Biochemist: The target is a histidine kinase from Clostridium, and the binder is a nanobody. Here are the two sequences.

Target: MKSVLTQKELSERWGVTVKALTDWRRQGILQPIKNLPVIRYGLEYIQEIEVTTLEKFSPLDRKRMEIEIEKLKKENERLMSIVSNVLSEASKLIPYIK

Starting binder: QVQLVESGGSLVQPGGSLRLSCAASGRSVSDFVMGWFRQAPGKEREFVAAILGRLGMINYADSAKGRFTLSRDNTKNTVYLQMNSLKPDDTAVYYCAAARPISRIDRPEKYDYWGQGTQVTVSS

Predicted starting complex, target first:
Amino acid sequence: MKSVLTQKELSERWGVTVKALTDWRRQGILQPIKNLPVIRYGLEYIQEIEVTTLEKFSPLDRKRMEIEIEKLKKENERLMSIVSNVLSEASKLIPYIK
Amino acid sequence: QVQLVESGGSLVQPGGSLRLSCAASGRSVSDFVMGWFRQAPGKEREFVAAILGRLGMINYADSAKGRFTLSRDNTKNTVYLQMNSLKPDDTAVYYCAAARPISRIDRPEKYDYWGQGTQVTVSS
Repeated sequence: MKSVLTQKELSERWGVTVKALTDWRRQGILQPIKNLPVIRYGLEYIQEIEVTTLEKFSPLDRKRMEIEIEKLKKENERLMSIVSNVLSEASKLIPYIK
Repeated sequence: QVQLVESGGSLVQPGGSLRLSCAASGRSVSDFVMGWFRQAPGKEREFVAAILGRLGMINYADSAKGRFTLSRDNTKNTVYLQMNSLKPDDTAVYYCAAARPISRIDRPEKYDYWGQGTQVTVSS
């Protein structure tokens, strides 16, 4: 099982030139594994780049959905607390009804 | 799904410049490998250039390097191919294409969505 890719392996995988990979590294958008005497790319990192074009939701859409879910959870908790307090306060009225 | 419409093809003199546009609808151009291919009479479709996904990495064919510039405007959902120093050999129908995932982007069979093509003619 290979956990890293050489420049040649990545160029063959994507169908791009090694020169293109060099340009992308220089531009700072392609990041090789740091602190190695040779240029290598982490397989997980490369797969993350590839997966972004396959996601059903953009990362922004996912973030928006996560924020909305958390908002609804907090509102649900608040509403349940209100119901609990109303029931508690209403029970205090039982002696006075009769 | 994504629909692609090319525009900007015309007749130009050798040494001239031309800018092709590929307007996309349905999905963002940043979700795809967006590529330009060309097909001269009697030849197979040839890779010209591609811009890869959200990171916007660009790869050029040798025939395009130094003369053509690929760019993308996400607000207009459009990819542009600026062609300079045009030669008669650049005469072809230029096609915009989109693919998922990033794999062998130099091969036309890897692209699932294609535009209708726009004719570029460089007179000798």

Structural biologist: The structures are modelled, and every effect on binding we discuss comes from a computed interface score, not from an experiment.

Biochemist: The first round makes three swaps in the binder: M57I in CDR2, plus R100L and R104W in CDR3. What do the old residues do?

Structural biologist: M57 packs against the target's W14, W24 and I29, and R100 against T53 and L54. R104 pairs backbone to backbone with R13 and W14 and rests on G15. The triple variant scores below the starting design, which remains the reference. The model finds no reliable pose for it, so new contacts can't be read. One plausible factor is the loss of two positive charges, but the three swaps can't be separated.

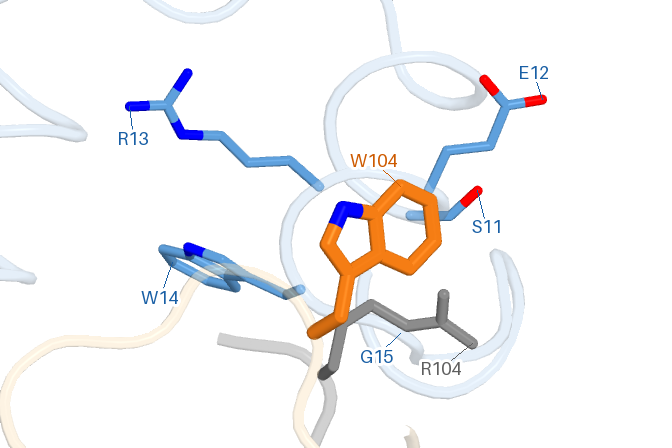
R104W near the target's E12, R13, W14 and G15, with the old side chain gray, the new one orange and the target's residues blue. Each close-up shows one of several predicted models, with close polar atoms joined by dashes; only those that persist from model to model count as bonds in the text.

Biochemist: Next, I102P alone, in CDR3. What is at stake?

Structural biologist: I102 packs on the target's W14 and E50. With proline, the modelled interface deteriorates, and the reference stays. No trustworthy pose emerges. Proline's ring restricts the backbone, which may keep the loop from its earlier shape.

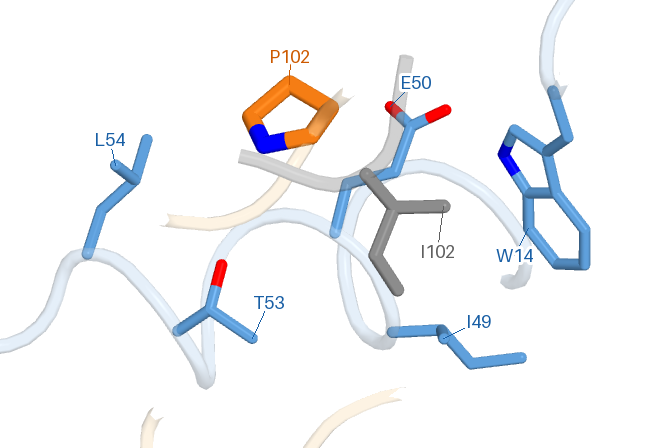
I102P laid onto the earlier design's pose, with the target's W14, I49, E50, T53 and L54.

Biochemist: D31N in CDR1 and G53T in CDR2 come together. Do the old residues matter much?

Structural biologist: Both only graze the target's T53. Even so, the pair is inferior by the score, and the reference holds. The variant's pose is too uncertain to interpret. Threonine is bulkier than glycine and may crowd a tight spot, though D31N could equally be at fault.

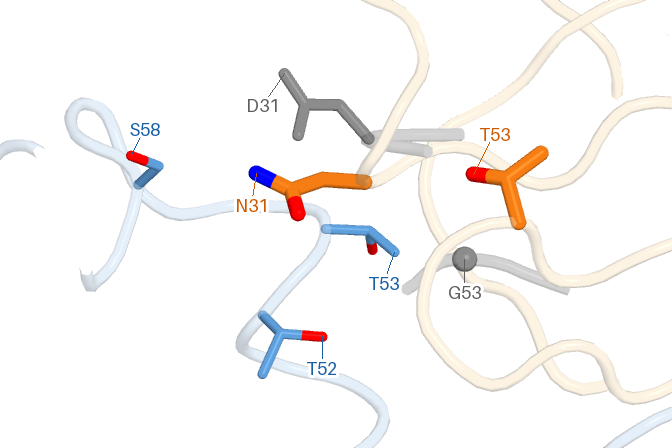
D31N and G53T laid onto the earlier design's pose, with the target's T52, T53 and S58.

Biochemist: Now G53F, R100L and I102L. That puts more greasy surface near the target.

Structural biologist: G53 still has only a light touch on T53, R100 packs on T53 and L54, and I102 on W14 and E50. The trio is predicted to destabilize the complex, so the reference is unchanged. Again there is no dependable pose. Extra hydrophobic bulk evidently isn't enough here; perhaps it fits poorly, but no single swap can be blamed.

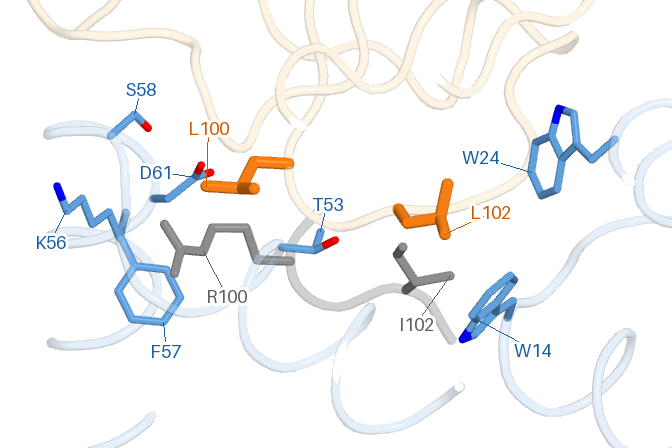
I102L and R100L, with the target's W14, W24, T53, K56, F57, S58 and D61.

Biochemist: D31S joins S103Y in CDR3. What do D31 and S103 offer beforehand?

Structural biologist: Little: D31 brushes T53, and S103 brushes R13 and W14. The double variant scores above the reference and replaces it, so S31 and Y103 are carried forward. The S31 side chain now hydrogen-bonds to the backbone of the target's E55, and Y103 packs on R13. R54 gains a backbone pairing with T53, and I102 reaches L54, while L55, M57 and N59 each drop a contact. Removing a negative charge near E55 may help, but the two swaps aren't tested apart.

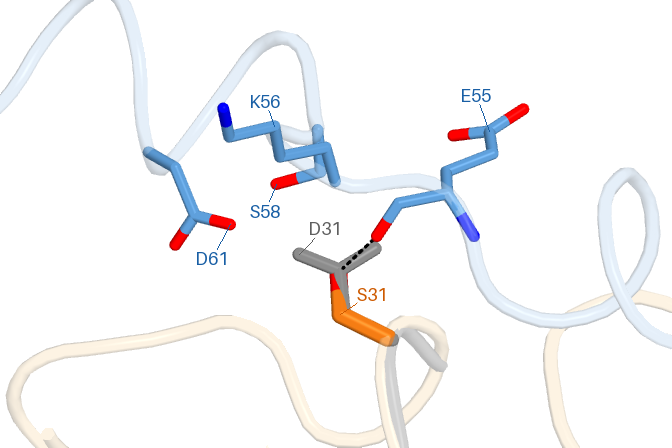
D31S, with the old binder laid onto the new pose and the target's E55, K56, S58 and D61.

Biochemist: On that reference, S30T in CDR1, G53Y and R104F. What does each old residue touch?

Structural biologist: S30 and G53 lie lightly against T53 and L54, and S30 also meets E55. R104 does more: its side chain hydrogen-bonds to the backbone of E12, and its own backbone pairs with R13 and W14. This variant scores far below the reference, which stays. Its pose can't be trusted. Phenylalanine cannot make R104's side-chain hydrogen bond, a likely part of the predicted loss, though the other swaps may contribute.

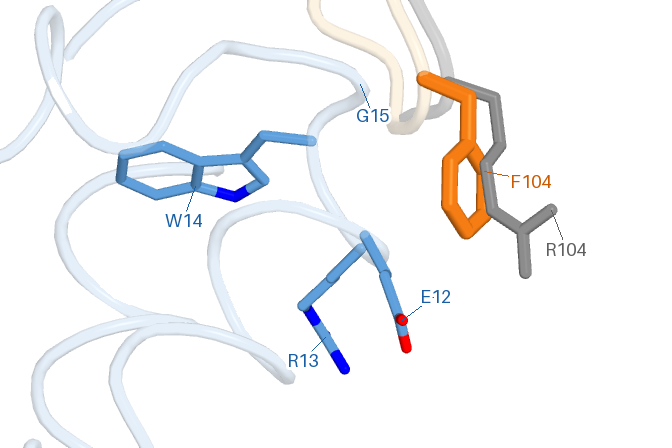
R104F laid onto the earlier design's pose, with the target's E12, R13, W14 and G15.

Biochemist: I102V removes just one methylene. How does that fare?

Structural biologist: I102 now packs on W14, E50, T53 and L54. Valine brings a large predicted loss, and the reference keeps I102. The model gives no clear pose. Valine fills less space, which may weaken the packing, but so large a drop from so small a change isn't really explained.

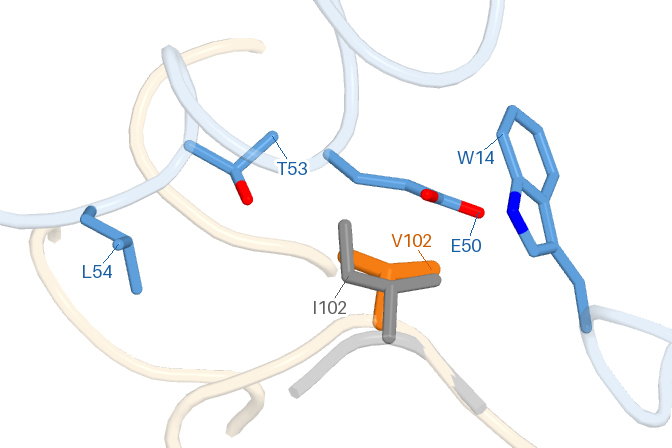
I102V, with the target's W14, E50, T53 and L54.

Biochemist: Then R54K and M57W in CDR2, with Y103D in CDR3?

Structural biologist: R54's side chain hydrogen-bonds to the backbone of T52, its backbone pairs with T53, and it packs on E55. M57 packs on W24 and I29, Y103 on R13. Together the swaps make the modelled interface much worse, and the reference stands. No firm pose appears. Lysine has fewer hydrogen-bonding groups than arginine, which may matter at R54, but the damage can't be assigned.

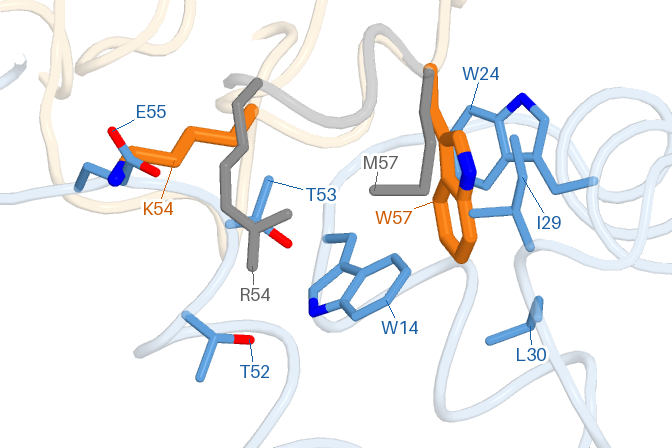
M57W and R54K laid onto the earlier design's pose, with the target's W14, W24, I29, L30, T52, T53 and E55.

Biochemist: S28G, L55M and R100K spread across all three loops. What are they replacing?

Structural biologist: S28's backbone hydrogen-bonds to D61, L55 packs on T53, and R100 lightly meets L54 and E55. The variant is inferior by the score, so nothing is carried forward. Its contacts are unresolved. Glycine makes the backbone more flexible, which could loosen the S28 contact, but that is one possibility among three.

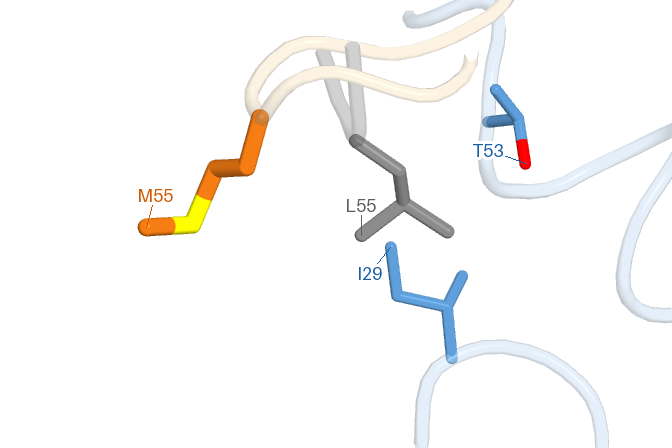
L55M laid onto the earlier design's pose, with the target's I29 and T53.

Biochemist: What about R100K on its own? The positive charge survives.

Structural biologist: R100 has those same light contacts with L54 and E55. Lysine scores below it, and the reference remains. K100 still grazes L54 but no longer E55, and I102 stops packing on E50. Keeping the charge is not sufficient; lysine's different shape may let the loop shift slightly.

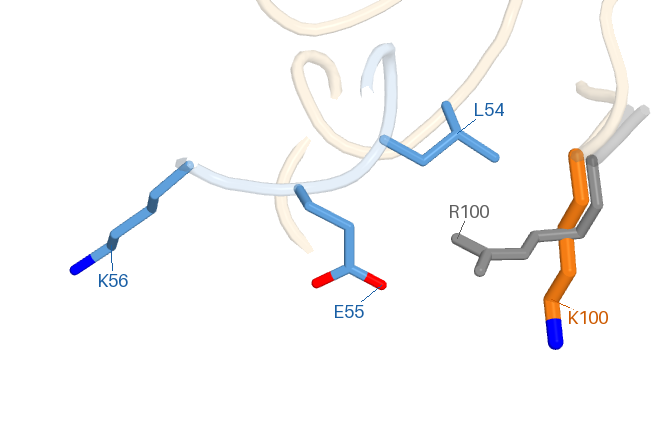
R100K, with the target's L54, E55 and K56.

Biochemist: R27E reverses a charge in CDR1. Doesn't R27 have an acidic partner?

Structural biologist: It does: R27 forms a salt bridge with the target's D61 and packs on F57. Yet the swap is predicted to stabilize the complex, and E27 enters the reference. E27 makes no lasting contact itself, while N59 regains packing on W24. That small gain doesn't obviously outweigh a lost salt bridge, so the contacts leave the result unexplained.

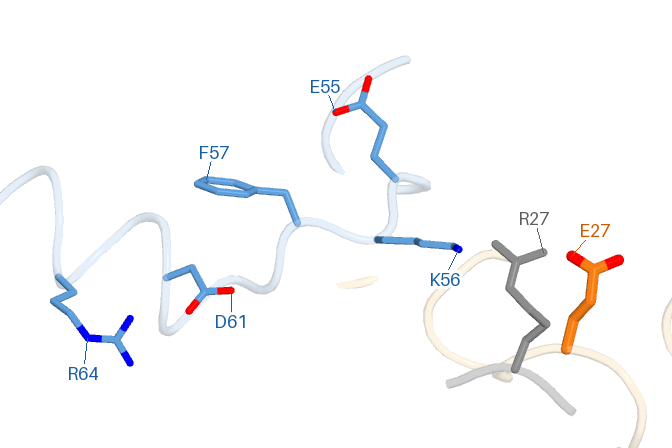
R27E, with the target's E55, K56, F57, D61 and R64.

Biochemist: With E27 in place, I58L, Y103T and D106E. Are these gentle changes?

Structural biologist: I58's backbone hydrogen-bonds to W24, Y103 packs on R13, and D106 packs on G15. The modelled interface deteriorates, and the reference is kept. L58 retains its backbone bond. T103's side chain bonds to the backbone of R13, and E106 only skims G15. N59 also loses W24, and I102 loses E50. Threonine lacks tyrosine's broad ring for covering R13, a possible but unisolated cause.

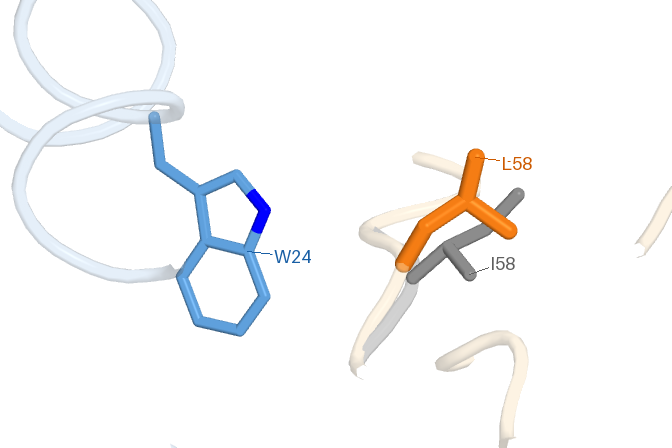
I58L, with the target's W24.

Biochemist: I102V again, now beside E27. Does the setting change the answer?

Structural biologist: I102 still packs on W14, E50, T53 and L54. Valine again scores below the reference, plainly this time rather than by a wide margin, and I102 stays. V102 keeps W14 and L54 but loses E50 and T53, though L52's backbone gains a hydrogen bond to T53. The smaller side chain probably covers less of the target.

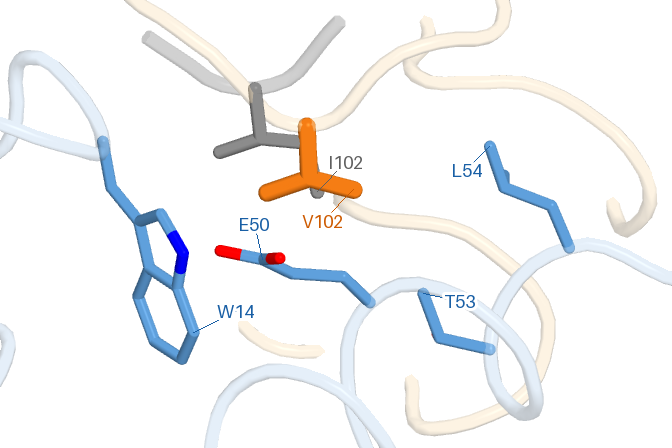
I102V in the design carrying E27, with the target's W14, E50, T53 and L54.

Biochemist: P101R, in CDR3, trades a rigid residue for a long charged one. What does P101 touch?

Structural biologist: Only L54, and faintly. The swap is superior by the score, so R101 joins the reference. R101 touches L54 just as faintly, so direct contacts don't account for the predicted gain. Greater freedom in the loop is conceivable, no more.

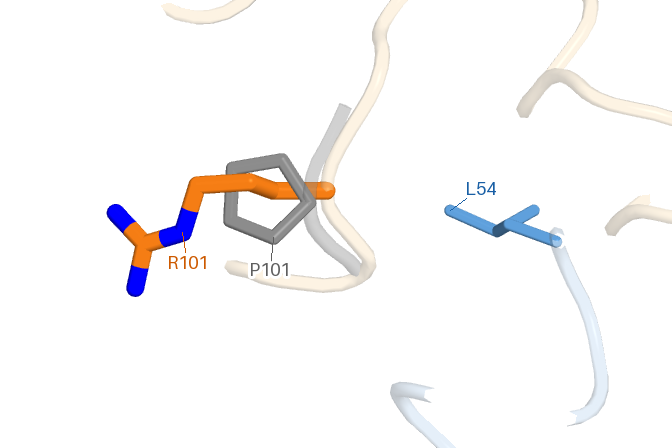
P101R, with the target's L54.

Biochemist: Now R100T, alone. The neighbour at 101 is already an arginine.

Structural biologist: R100 has just a slight contact with L54. Threonine brings a predicted loss, and R100 is retained. T100 has no steady contact. M57 gains W14, but R54 loses S58, L55 loses T53 and N59 loses A20. The shorter side chain may let the binder settle differently, at the expense of CDR2.

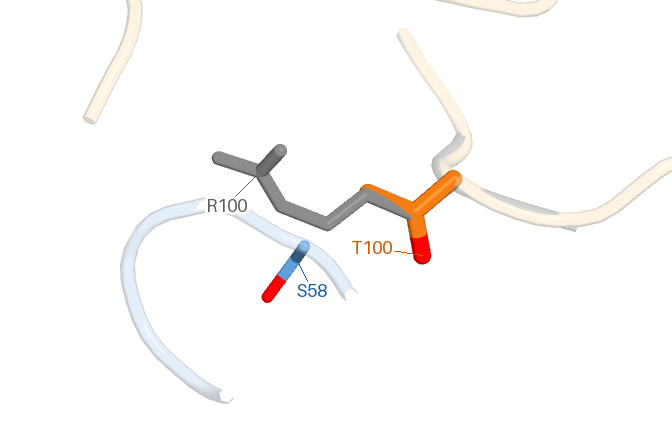
R100T, with the old binder laid onto the new pose and the target's S58.

Biochemist: R100T, I102V and I105V together: three smaller side chains in CDR3. What might they give up?

Structural biologist: R100 grazes L54. I102 packs on W14, E50, T53 and L54. I105 packs on V16, and its backbone pairs with W14. The trio scores above the reference, and T100, V102 and V105 are all carried forward. V102 loses only T53, and V105 keeps its backbone pairing but not V16. L52 and R54 each gain a backbone hydrogen bond to T53, and R54 packs there too, though N59 loses A20. Smaller side chains may let CDR2 sit better, but the gain belongs to the combination.

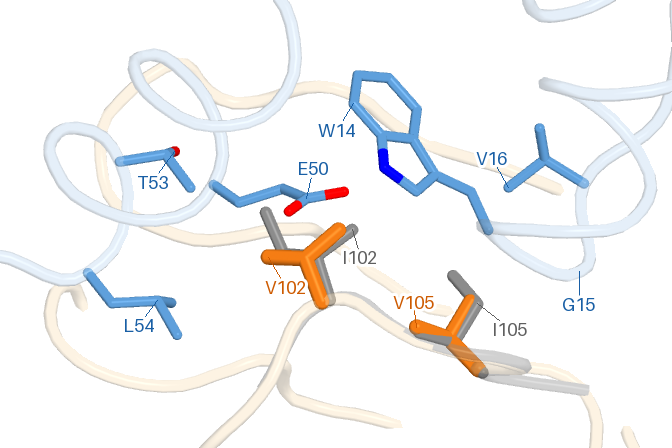
I102V and I105V, with the target's W14, G15, V16, E50, T53 and L54.

Biochemist: V102N keeps a similar size but adds polarity. How does it do?

Structural biologist: V102 packs on W14, E50 and L54. Asparagine scores far below it, and the reference is unchanged. No convincing pose results. A polar side chain is probably a poor match for the greasy surfaces of W14 and L54.

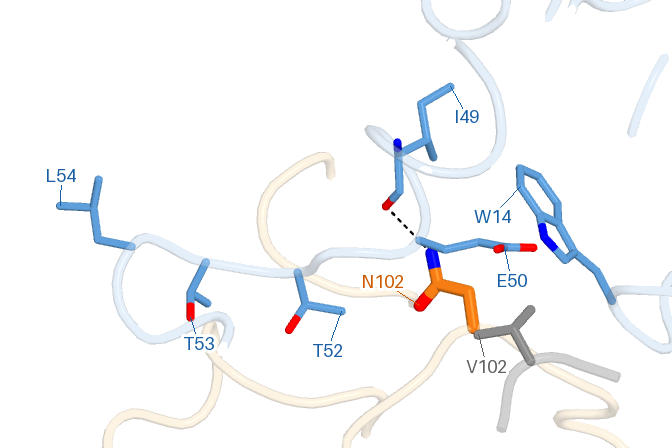
V102N, with the target's W14, I49, E50, T52, T53 and L54.

Biochemist: And R54H, in CDR2?

Structural biologist: R54 is busy. Its backbone makes hydrogen bonds with T53, its side chain bonds to the backbone of E55 and K56, and it packs on T53 and F57. Histidine is predicted to destabilize the complex severely, so R54 stays. H54 keeps a backbone pairing with T53 and packs on T53 and E55, but the side-chain hydrogen bonds vanish. Histidine is probably too short to replace them.

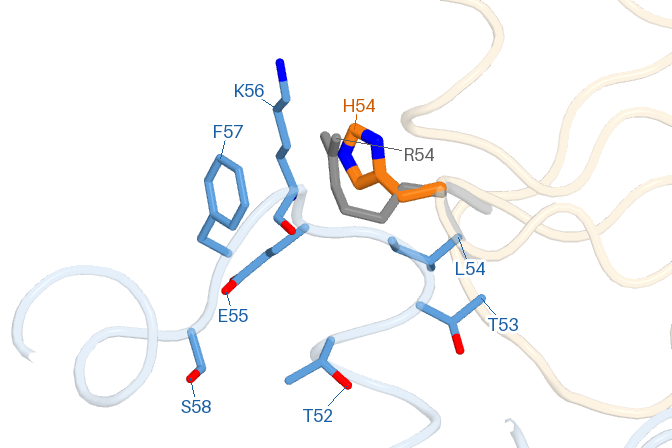
R54H, with the target's T52, T53, L54, E55, K56, F57 and S58.

Biochemist: So which design finishes best?

Structural biologist: The one carrying R27E, D31S, R100T, P101R, I102V, S103Y and I105V. It scores far above the start, and its modelled interface is confident.

Final binder: QVQLVESGGSLVQPGGSLRLSCAASGESVSSFVMGWFRQAPGKEREFVAAILGRLGMINYADSAKGRFTLSRDNTKNTVYLQMNSLKPDDTAVYYCAAATRVYRVDRPEKYDYWGQGTQVTVSS

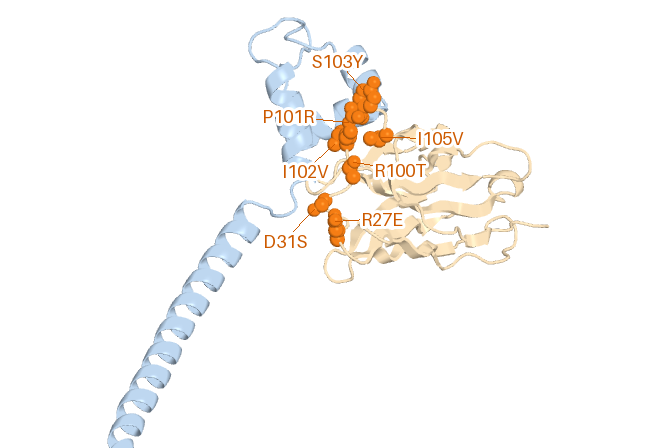
The whole final complex, with the target pale blue, the binder pale orange and the side chains that differ from the start as orange spheres.

Biochemist: What does this target want from a binder?

Structural biologist: The predictions favor arginine at 54, where a long side chain reaches the backbone of E55 and K56; histidine costs a lot. At 102 they favor a compact hydrophobic residue against W14 and L54. Asparagine and proline do badly, and valine pays only alongside T100 and V105. Position 100 depends on context too: lysine or threonine alone scores lower.

Serine at 31 and tyrosine at 103, facing E55 and R13, look good as a pair. Arginine at 104 is best kept for its bond to E12's backbone, and M57 for its packing on W14, W24 and I29, though their replacements were tried only in combinations. The same doubt covers G53, where every larger residue tried sits in a losing set. E27 and R101 help by the score for reasons the contacts don't show. One question remains untested: the binder's K65 lies near the target's K19, a pairing of like charges.